User: What is the target, and where does the binder sit?

Reply: It is a putative hydrolase from Nocardia farcinica, possibly just one domain. The site is largely hydrophobic, combining an exposed strand, neighboring loops and a helical face. Every structure and binding effect described here is computed, not measured.

User: Here is the target: MARRLGDARFGAEFLSTSLPLPAAVMPMSPWYDMALTGATLDTLAHLDAVVQRPLLARMRAAYLGDHSPTTPLANPLHADLDGFPPTLIYTGAEETLVSDTERFAERARAAGVDIHYEIAPGMQHSFAFLAGRAPEADDAVAHMAAWLRRHLGLAPAGA

And the starting minibinder, of 92 residues: DDFDFDDDDDDDDPFFFVLAWKQPGKRPFAHVFIGGLPLRISEEELERILRKAENGTFRFPSPSRLEELAKRNPNVRLPPFSAPPVFAVGVV

The two are predicted to dock like this:
């Protein structure tokens, strides 16, 4: 159970376990709020072809068992984000999880985290999966790569 | 468990969610999480993946390849195939 909770809530696990923090984090279309309280679950339901309340409720039941959906290890919106690593989030504008990204970023920024996110117009859940097939996905993964090089101190592309 | 990406397996670059680690005096490395699957990659593999992303040749592994990778790590579960890949690609 604890390992499965950690798998769904990666950053909160590191903060709560005293393990060394990563230098950088890049979530794609994260689902943070297992309590399913985000407004875009309703207001963007007509745009998202796949990620909907019934699917998420089923996945939550399989993942959490009897644990609270607001426990910090399973729900980063309720975690202490002080010291959280630099973070770049990509989320499609046509997915129900937009609110999860926006609410996490608000909390992270209030905690002093170096955080940036992109809401990609016209794109669905996990749209980077379309790399090689959609220019928007290619652009996003290229941006992620350049951002990561900078945060790891790696040479720029073409060096 | 480390996951070494040999050039002979060019169809399936691991990627892309990334928890990258840099410590003073140590080589950087990353854990790539796909559906909760923690795939550690070496600095050399990370550089190769970054070059593919920057030059537009990066591709996600196929769903069947992801299922194979998940079998190698018994602590990881993938979402059901009928669901989209929910890449809550995490923070670690």
């Amino acid at each position: 159970m604890a390992r499965r909770l950690g798998d769904a809530r990666f950053g909160a696990e590191f903060l709560s376990t005293s393990l060394p923090l990563p230098a950088a984090v890049m979530p794609m279309s994260p689902w943070y709020d297992m309590a399913l309280t985000g407004a875009t679950l309703d207001t963007l339901a007509h745009l998202d072809a796949v990620v909907q309340r019934p699917l998420l409720a089923r996945m939550r039941a399989a993942y959490l068992g009897d644990h609270s959906p607001t426990t910090p290890l399973a729900n980063p919106l309720h975690a202490d984000l002080d010291g959280f690593p630099p973070t770049l989030i990509y989320t499609g504008a046509e997915e129900t999880l937009v609110s999860d990204t926006e609410r996490f970023a608000e909390r992270a920024r209030a905690a002093g985290v170096d955080i940036h996110y992109e809401i990609a117009p016209g794109m669905q859940h996990s749209f980077a999966f379309l790399a090689g097939r959609a220019p928007e996905a290619d652009d996003a993964v290229a941006h992620m790569a350049a951002w990561l090089r900078r945060h790891l101190g790696l040479a720029p592309a073409g060096a | 468990d480390d996951f070494d990406f040999d050039d002979d397996d060019d169809d399936d670059d691991p990627f892309f969610f990334v928890l990258a680690w840099k410590q003073p005096g140590k080589r950087p490395f990353a854990h790539v999480f796909i559906g909760g699957l923690p795939l550690r990659i070496s600095e050399e593999e990370l550089e190769r993946i970054l070059r593919k992303a920057e030059n537009g040749t990066f591709r996600f592994p196929s769903p069947s390849r992801l299922e194979e990778l998940a079998k190698r790590n018994p602590n990881v579960r993938l979402p059901p195939f009928s669901a989209p890949p929910v890449f809550a690609v995490g923070v670690v």

What do the replacements H31Y and F87Q do?

Reply: This design is predicted to bind far better and becomes the baseline. Binder His31 has no steady contact, whereas Tyr31 packs on target Phe14, a plausible aromatic pairing. Binder position 87 trades target Phe129 for Leu73. The pose shifts, bringing binder Pro14 to target Ser126 and binder Phe15 to target Met59 and His125, so neither replacement can take sole credit.

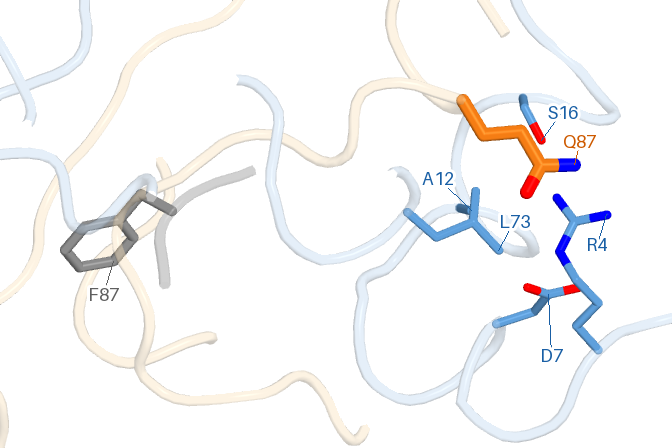
F87Q near target Ala12, Ser16 and Leu73, with the old side chain gray, the new one orange and target residues blue. Here and below, any dashes link polar atoms that lie close in one sampled model; the text follows the consensus of the predictions, so the two can differ.

User: What about D13W with K22V?

Reply: Predicted binding is much weaker. Binder Trp13 only grazes target Phe129, where Asp13 has no steady contact, and Val22 keeps the packing of Lys22 on target Leu152. Binder Phe16 loses its backbone hydrogen bond to target Met28, so the damage may come from loosened strand pairing.

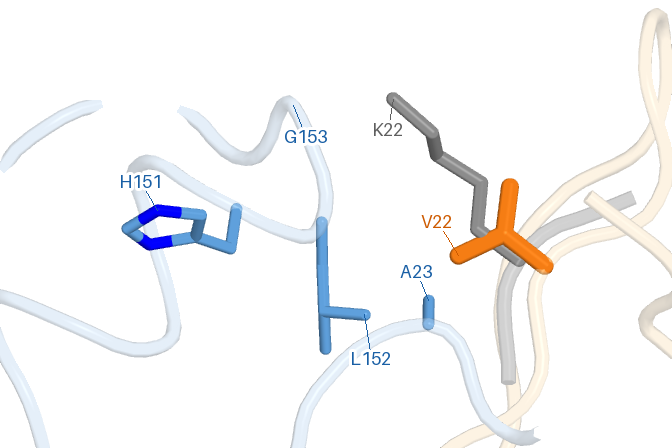
K22V beside target Ala23, His151 and Leu152.

User: And P14T, E54Y and R59V?

Reply: Together they are predicted to be strongly deleterious, with no reliable pose to inspect. In the baseline, binder Pro14 hydrogen-bonds through its backbone to target Ser126, Glu54 forms a salt bridge with target Arg149, and Arg59 rests on target Gly132. Tyrosine cannot replace that negative charge, which is one possible cause.

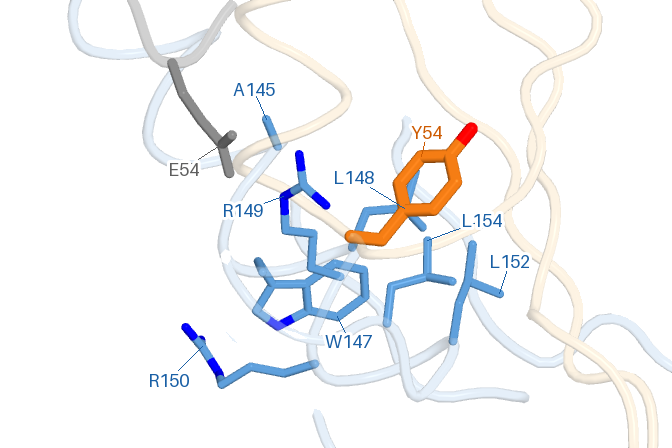
E54Y overlaid on the earlier pose, near target Ala145, Leu148 and Arg149.

User: How do Y31H and F81R fare?

Reply: They are expected to reduce affinity sharply. Restoring binder His31 gives up target Phe14. Binder Phe81 lies against target Trp31, Met34, Met59 and Tyr63, while Arg81 makes no lasting contact. A charge may suit that nonpolar patch poorly, but both positions lose packing at once.

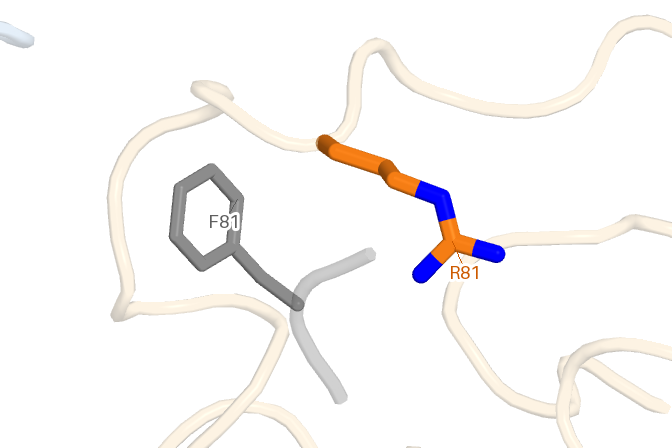
F81R, with no target residue close enough to be drawn.

User: What happens with F3Y, L78F and P85H?

Reply: The design is predicted to bind worse. Binder positions 3 and 78 stay off the target. His85 packs on target Phe10, where Pro85 just brushes Leu73, but binder Val89 leaves target Phe84 and Pro85. Removing a proline may loosen this loop, though the contacts give no clear answer.

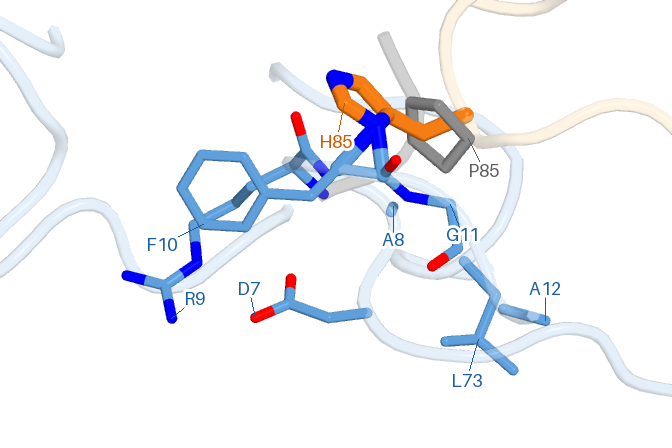
P85H near target Arg9, Phe10 and Leu73.

User: What about P79D and F81V?

Reply: The pair is predicted to be neutral, so the baseline stays. Binder position 79 gives up target Phe10 and Tyr63, position 81 leaves its nonpolar patch, and Tyr31 slips off target Phe14. These contacts therefore seem dispensable, and lost packing alone is unlikely to explain the Y31H and F81R result.

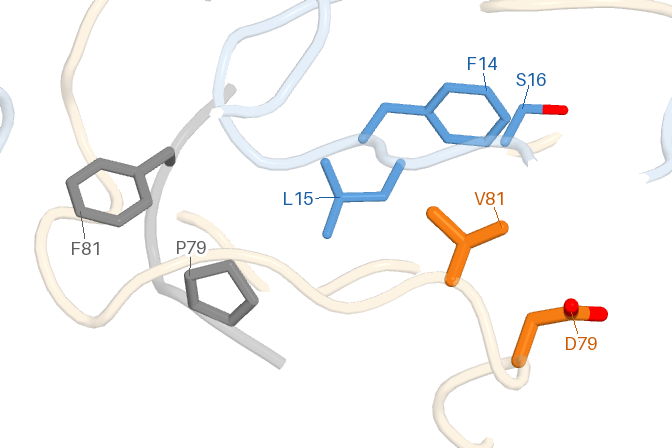
F81V and P79D near target Phe14, Leu15 and Ser16.

User: And F5W, F16I and V86Q?

Reply: These are predicted to improve binding, giving a new baseline. Binder Ile16 keeps what Phe16 has: a backbone hydrogen bond with target Met28 and packing on Met28 and Phe129. Its compact, beta-branched side chain may suit the strand better. Binder Gln86 touches target Leu73 in place of Pro76 and Ala79, while position 5 loses a faint contact with target Arg133.

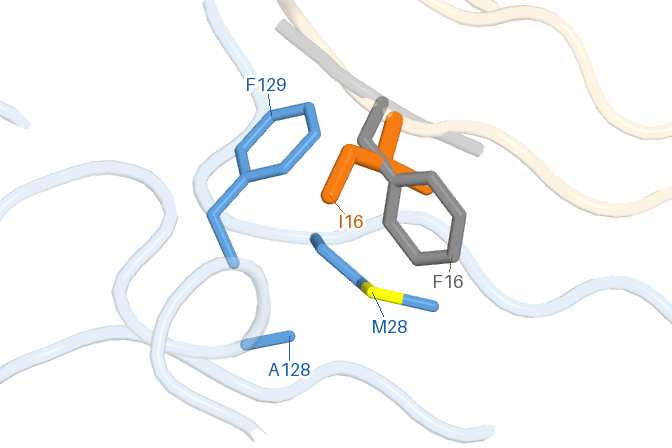
F16I beside target Met28, Ala128 and Phe129.

User: What do F58H, F81E and P84M do?

Reply: They are predicted to impair binding severely. Binder His58, like Phe58, skims target Ala131 and Gly132. Glu81 loses target Tyr63, while Met84 newly reaches target Ala12, Glu13 and Tyr63. However, binder Pro14 leaves target Ser126 and Phe129, which may outweigh that gain.

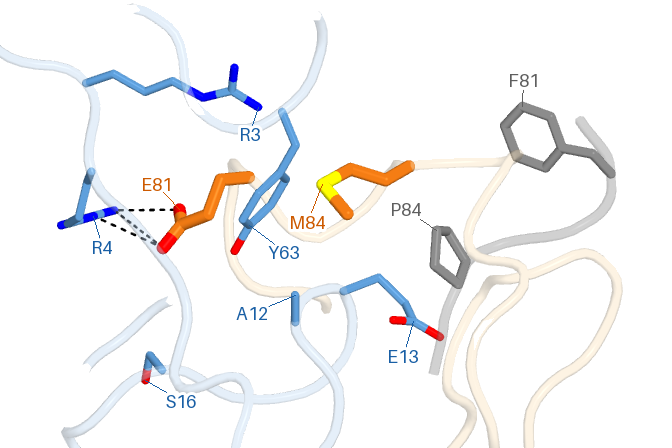
P84M and F81E near target Ala12, Glu13 and Tyr63.

User: How about I16F, V76I and Q87L?

Reply: Predicted binding is weaker. Binder Phe16 has the same partners as Ile16, while Ile76 loses the packing of Val76 on target Phe14, and Leu87 drops a marginal contact with target Leu73. The result fits a preference for Ile16 without singling it out.

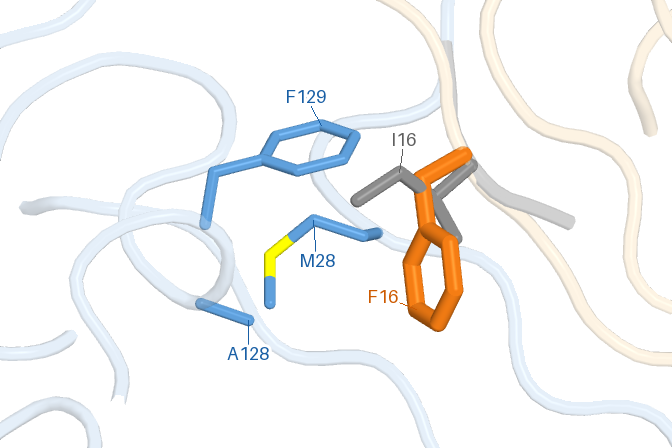
I16F against target Met28, Ala128 and Phe129.

User: And K22V, V76M and Q86I?

Reply: This design is predicted to bind much worse, and it adopts a different pose. Binder position 22 exchanges target Leu152 for a light touch on Ala23, while positions 76 and 86 lose target Phe14 and Leu73, respectively. Both designs with Val22 do badly, so lysine's reach or charge may matter.

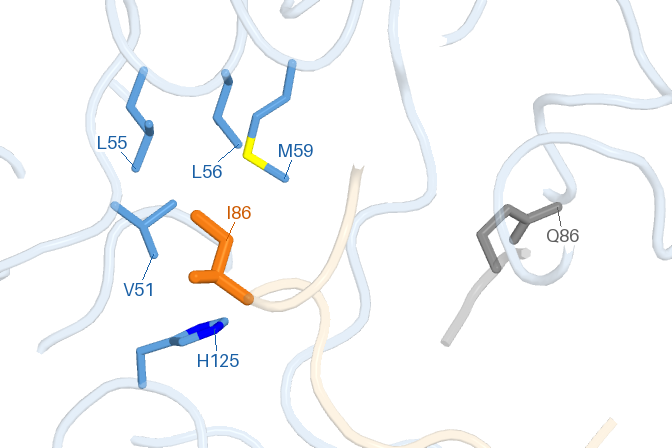
Q86I near target Leu55, Met59 and His125.

User: What comes of F17L, F33M and F60L?

Reply: A large loss of affinity is expected. Binder Leu17 gives up target Pro27 and only grazes Phe10 and Met26. Met33 keeps target Phe14, while Leu60 holds target Phe129 but loses Ala128. The flat rings probably fill these surfaces better, although binder Pro14 also loses its bond to target Ser126.

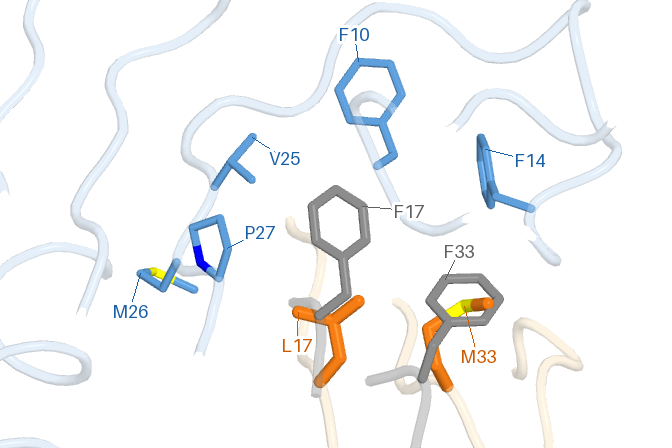
F17L and F33M near target Phe10, Phe14, Met26 and Pro27.

User: What about D13P, F15L and R51V?

Reply: The combination is predicted to be beneficial and becomes the baseline. Binder Pro13 packs on target Ser126, whereas Asp13 hardly reaches His125. Leu15 keeps target His125 but sheds Pro30, Trp31 and Leu97, and position 51 remains just within reach of target Arg149. Binder Pro28 gains target Leu152 and Leu154. A proline beside binder Pro14 may stiffen the loop in a useful shape.

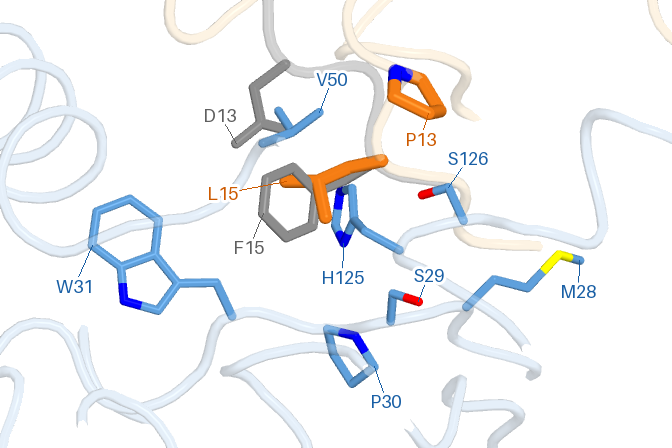
F15L and D13P near target Trp31, His125 and Ser126.

User: And D12P with P14L?

Reply: Predicted binding is about unchanged. Binder position 12 moves from target Val50 to Ser126. Leu14 trades target Ser126 and Phe129 for packing on Met59 and a backbone hydrogen bond to His125. Binder Pro13 takes over the bond to target Ser126, which may compensate.

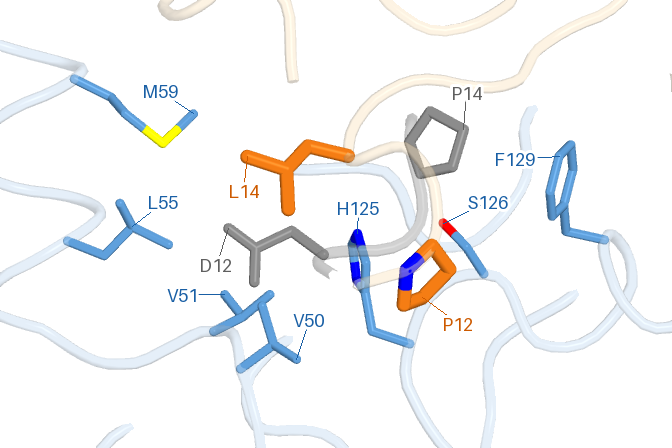
P14L and D12P near target Met59, His125 and Ser126.

User: How do P14L, L19I and G90Q fare?

Reply: They are expected to reduce affinity. Binder Leu14 keeps the partners of Pro14 and adds a bond to target His125, while position 90 stays clear. Binder Leu19 spans target Phe14, Pro22 and Val25, but Ile19 reaches only Pro22. Branching nearer the backbone may fit this spot poorly.

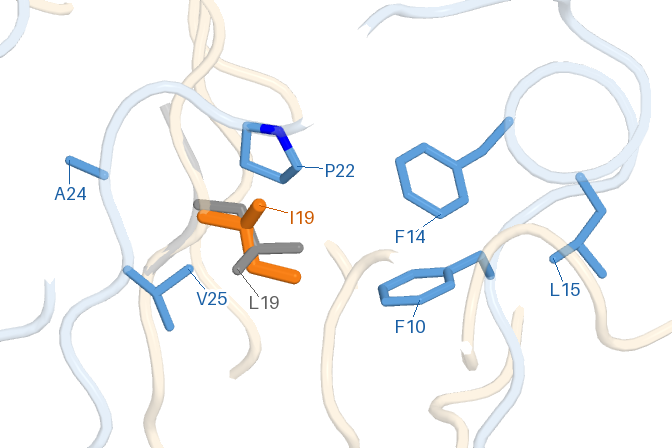
L19I near target Phe14, Pro22 and Val25.

User: What about I16F with W21Y?

Reply: This pair is predicted to be highly deleterious. Binder Phe16 adds target Ala128 and Met144 to the contacts of Ile16. Tyr21 keeps the hydrogen bond from Trp21 to the backbone of target Pro20, but exchanges target Phe14 for Leu21. Either the smaller ring at 21 or the bulkier one at 16 could be responsible.

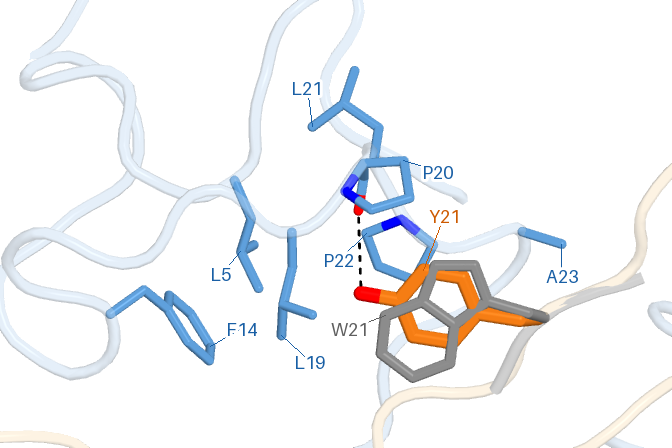
W21Y near target Phe14, Pro20, Leu21 and Pro22.

User: And D12P, I16F and G90Q?

Reply: Binding is predicted to be far weaker. Binder Pro12 has a looser hold on target Val50 than Asp12, Gln90 touches nothing steadily, and Phe16 again adds target Met144. The contacts show little loss, so they do not explain the drop.

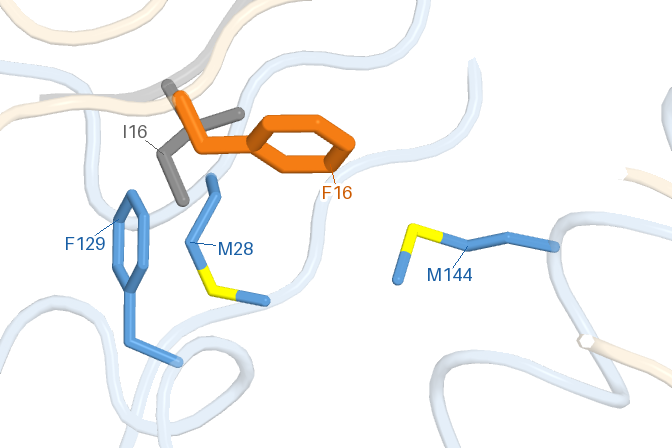
I16F near target Met28, Phe129 and Met144.

User: What about D12P, I49L and G90Q?

Reply: These are predicted to be neutral, leaving the baseline in place. Binder Pro12 extends from target Val50 to Val51 and Leu55, while positions 49 and 90 stay off the target. The previous design shares D12P and G90Q, so I16F is the likely cause of its loss, unless I49L compensates here.

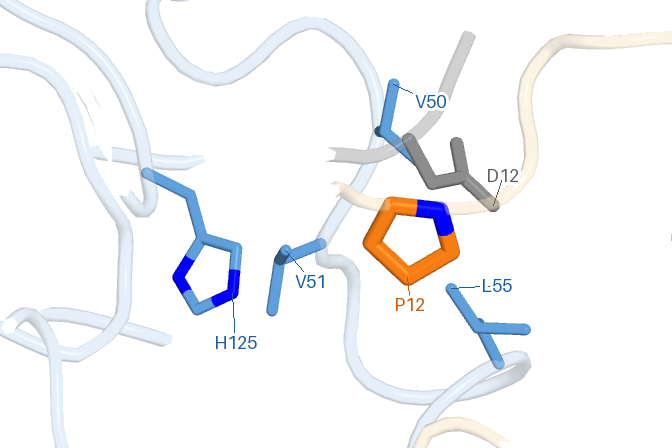
D12P near target Val50, Val51 and Leu55.

User: What do P13A and F58T do?

Reply: They are predicted to impair binding greatly. Binder Ala13 loses the packing of Pro13 on target Ser126. Thr58 packs on target Ala131 and forms a backbone bond with Gly132, both only brushed by Phe58. Yet binder Pro14 and Ile16 lose their bonds to target Ser126 and Met28, respectively, perhaps because a more flexible loop lets the strand slip.

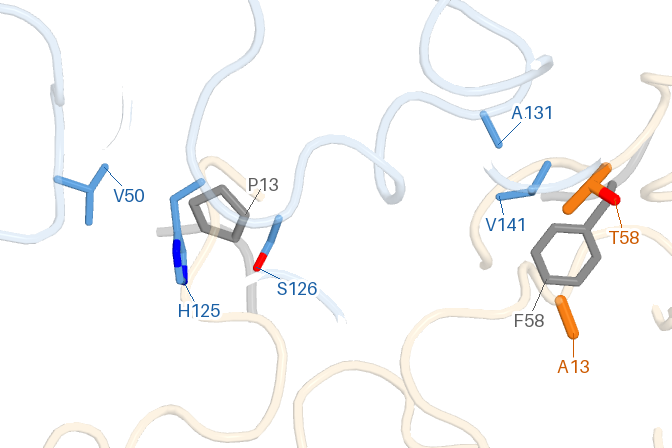
F58T and P13A near target Ser126, Ala131 and Val141.

User: Which design is best overall?

Reply: The baseline carrying F5W, D13P, F15L, F16I, H31Y, R51V, V86Q and F87Q. It is predicted to bind far better than the start, with a confidently modelled interface.

Its sequence is: DDFDWDDDDDDDPPLIFVLAWKQPGKRPFAYVFIGGLPLRISEEELERILVKAENGTFRFPSPSRLEELAKRNPNVRLPPFSAPPQQAVGVV

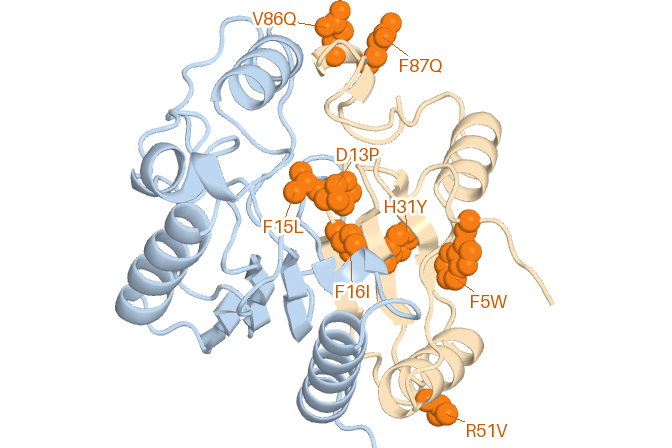
The final complex, with the target pale blue, the binder pale orange and side chains that differ from the start as orange spheres.

User: What does this target want from a binder?

Reply: The predictions favor a binder strand, residues 16 to 21, hydrogen-bonded along the target backbone at Ala23, Ala24, Met26 and Met28. Its favored side chains are nonpolar: compact Ile16 against target Met28 and Phe129, Phe17 on target Pro27, Leu19 by target Val25, and Trp21 across target Phe14 and Pro20. Just before it, binder Pro13 and Pro14 hold target Ser126, and just after it, Lys22 lies on target Leu152.

Around that strand, the best design places binder Tyr31 and Phe33 on target Phe14, and Phe60 on target Phe129. The binder's helix lays Leu50 and Ala53 against target Ala145 and Val141, with acidic Glu47 and Glu54 pairing with target Arg149.

The predictions most consistently disfavor phenylalanine at binder position 16. Valine at 22, a charge at 81, the loss of Phe58 or Glu54, and smaller replacements for the interface aromatics also accompany weaker predicted binding, though none is tested alone. Extra loop contacts seem to count for little when the bonds to target Ser126 and Met28 are lost.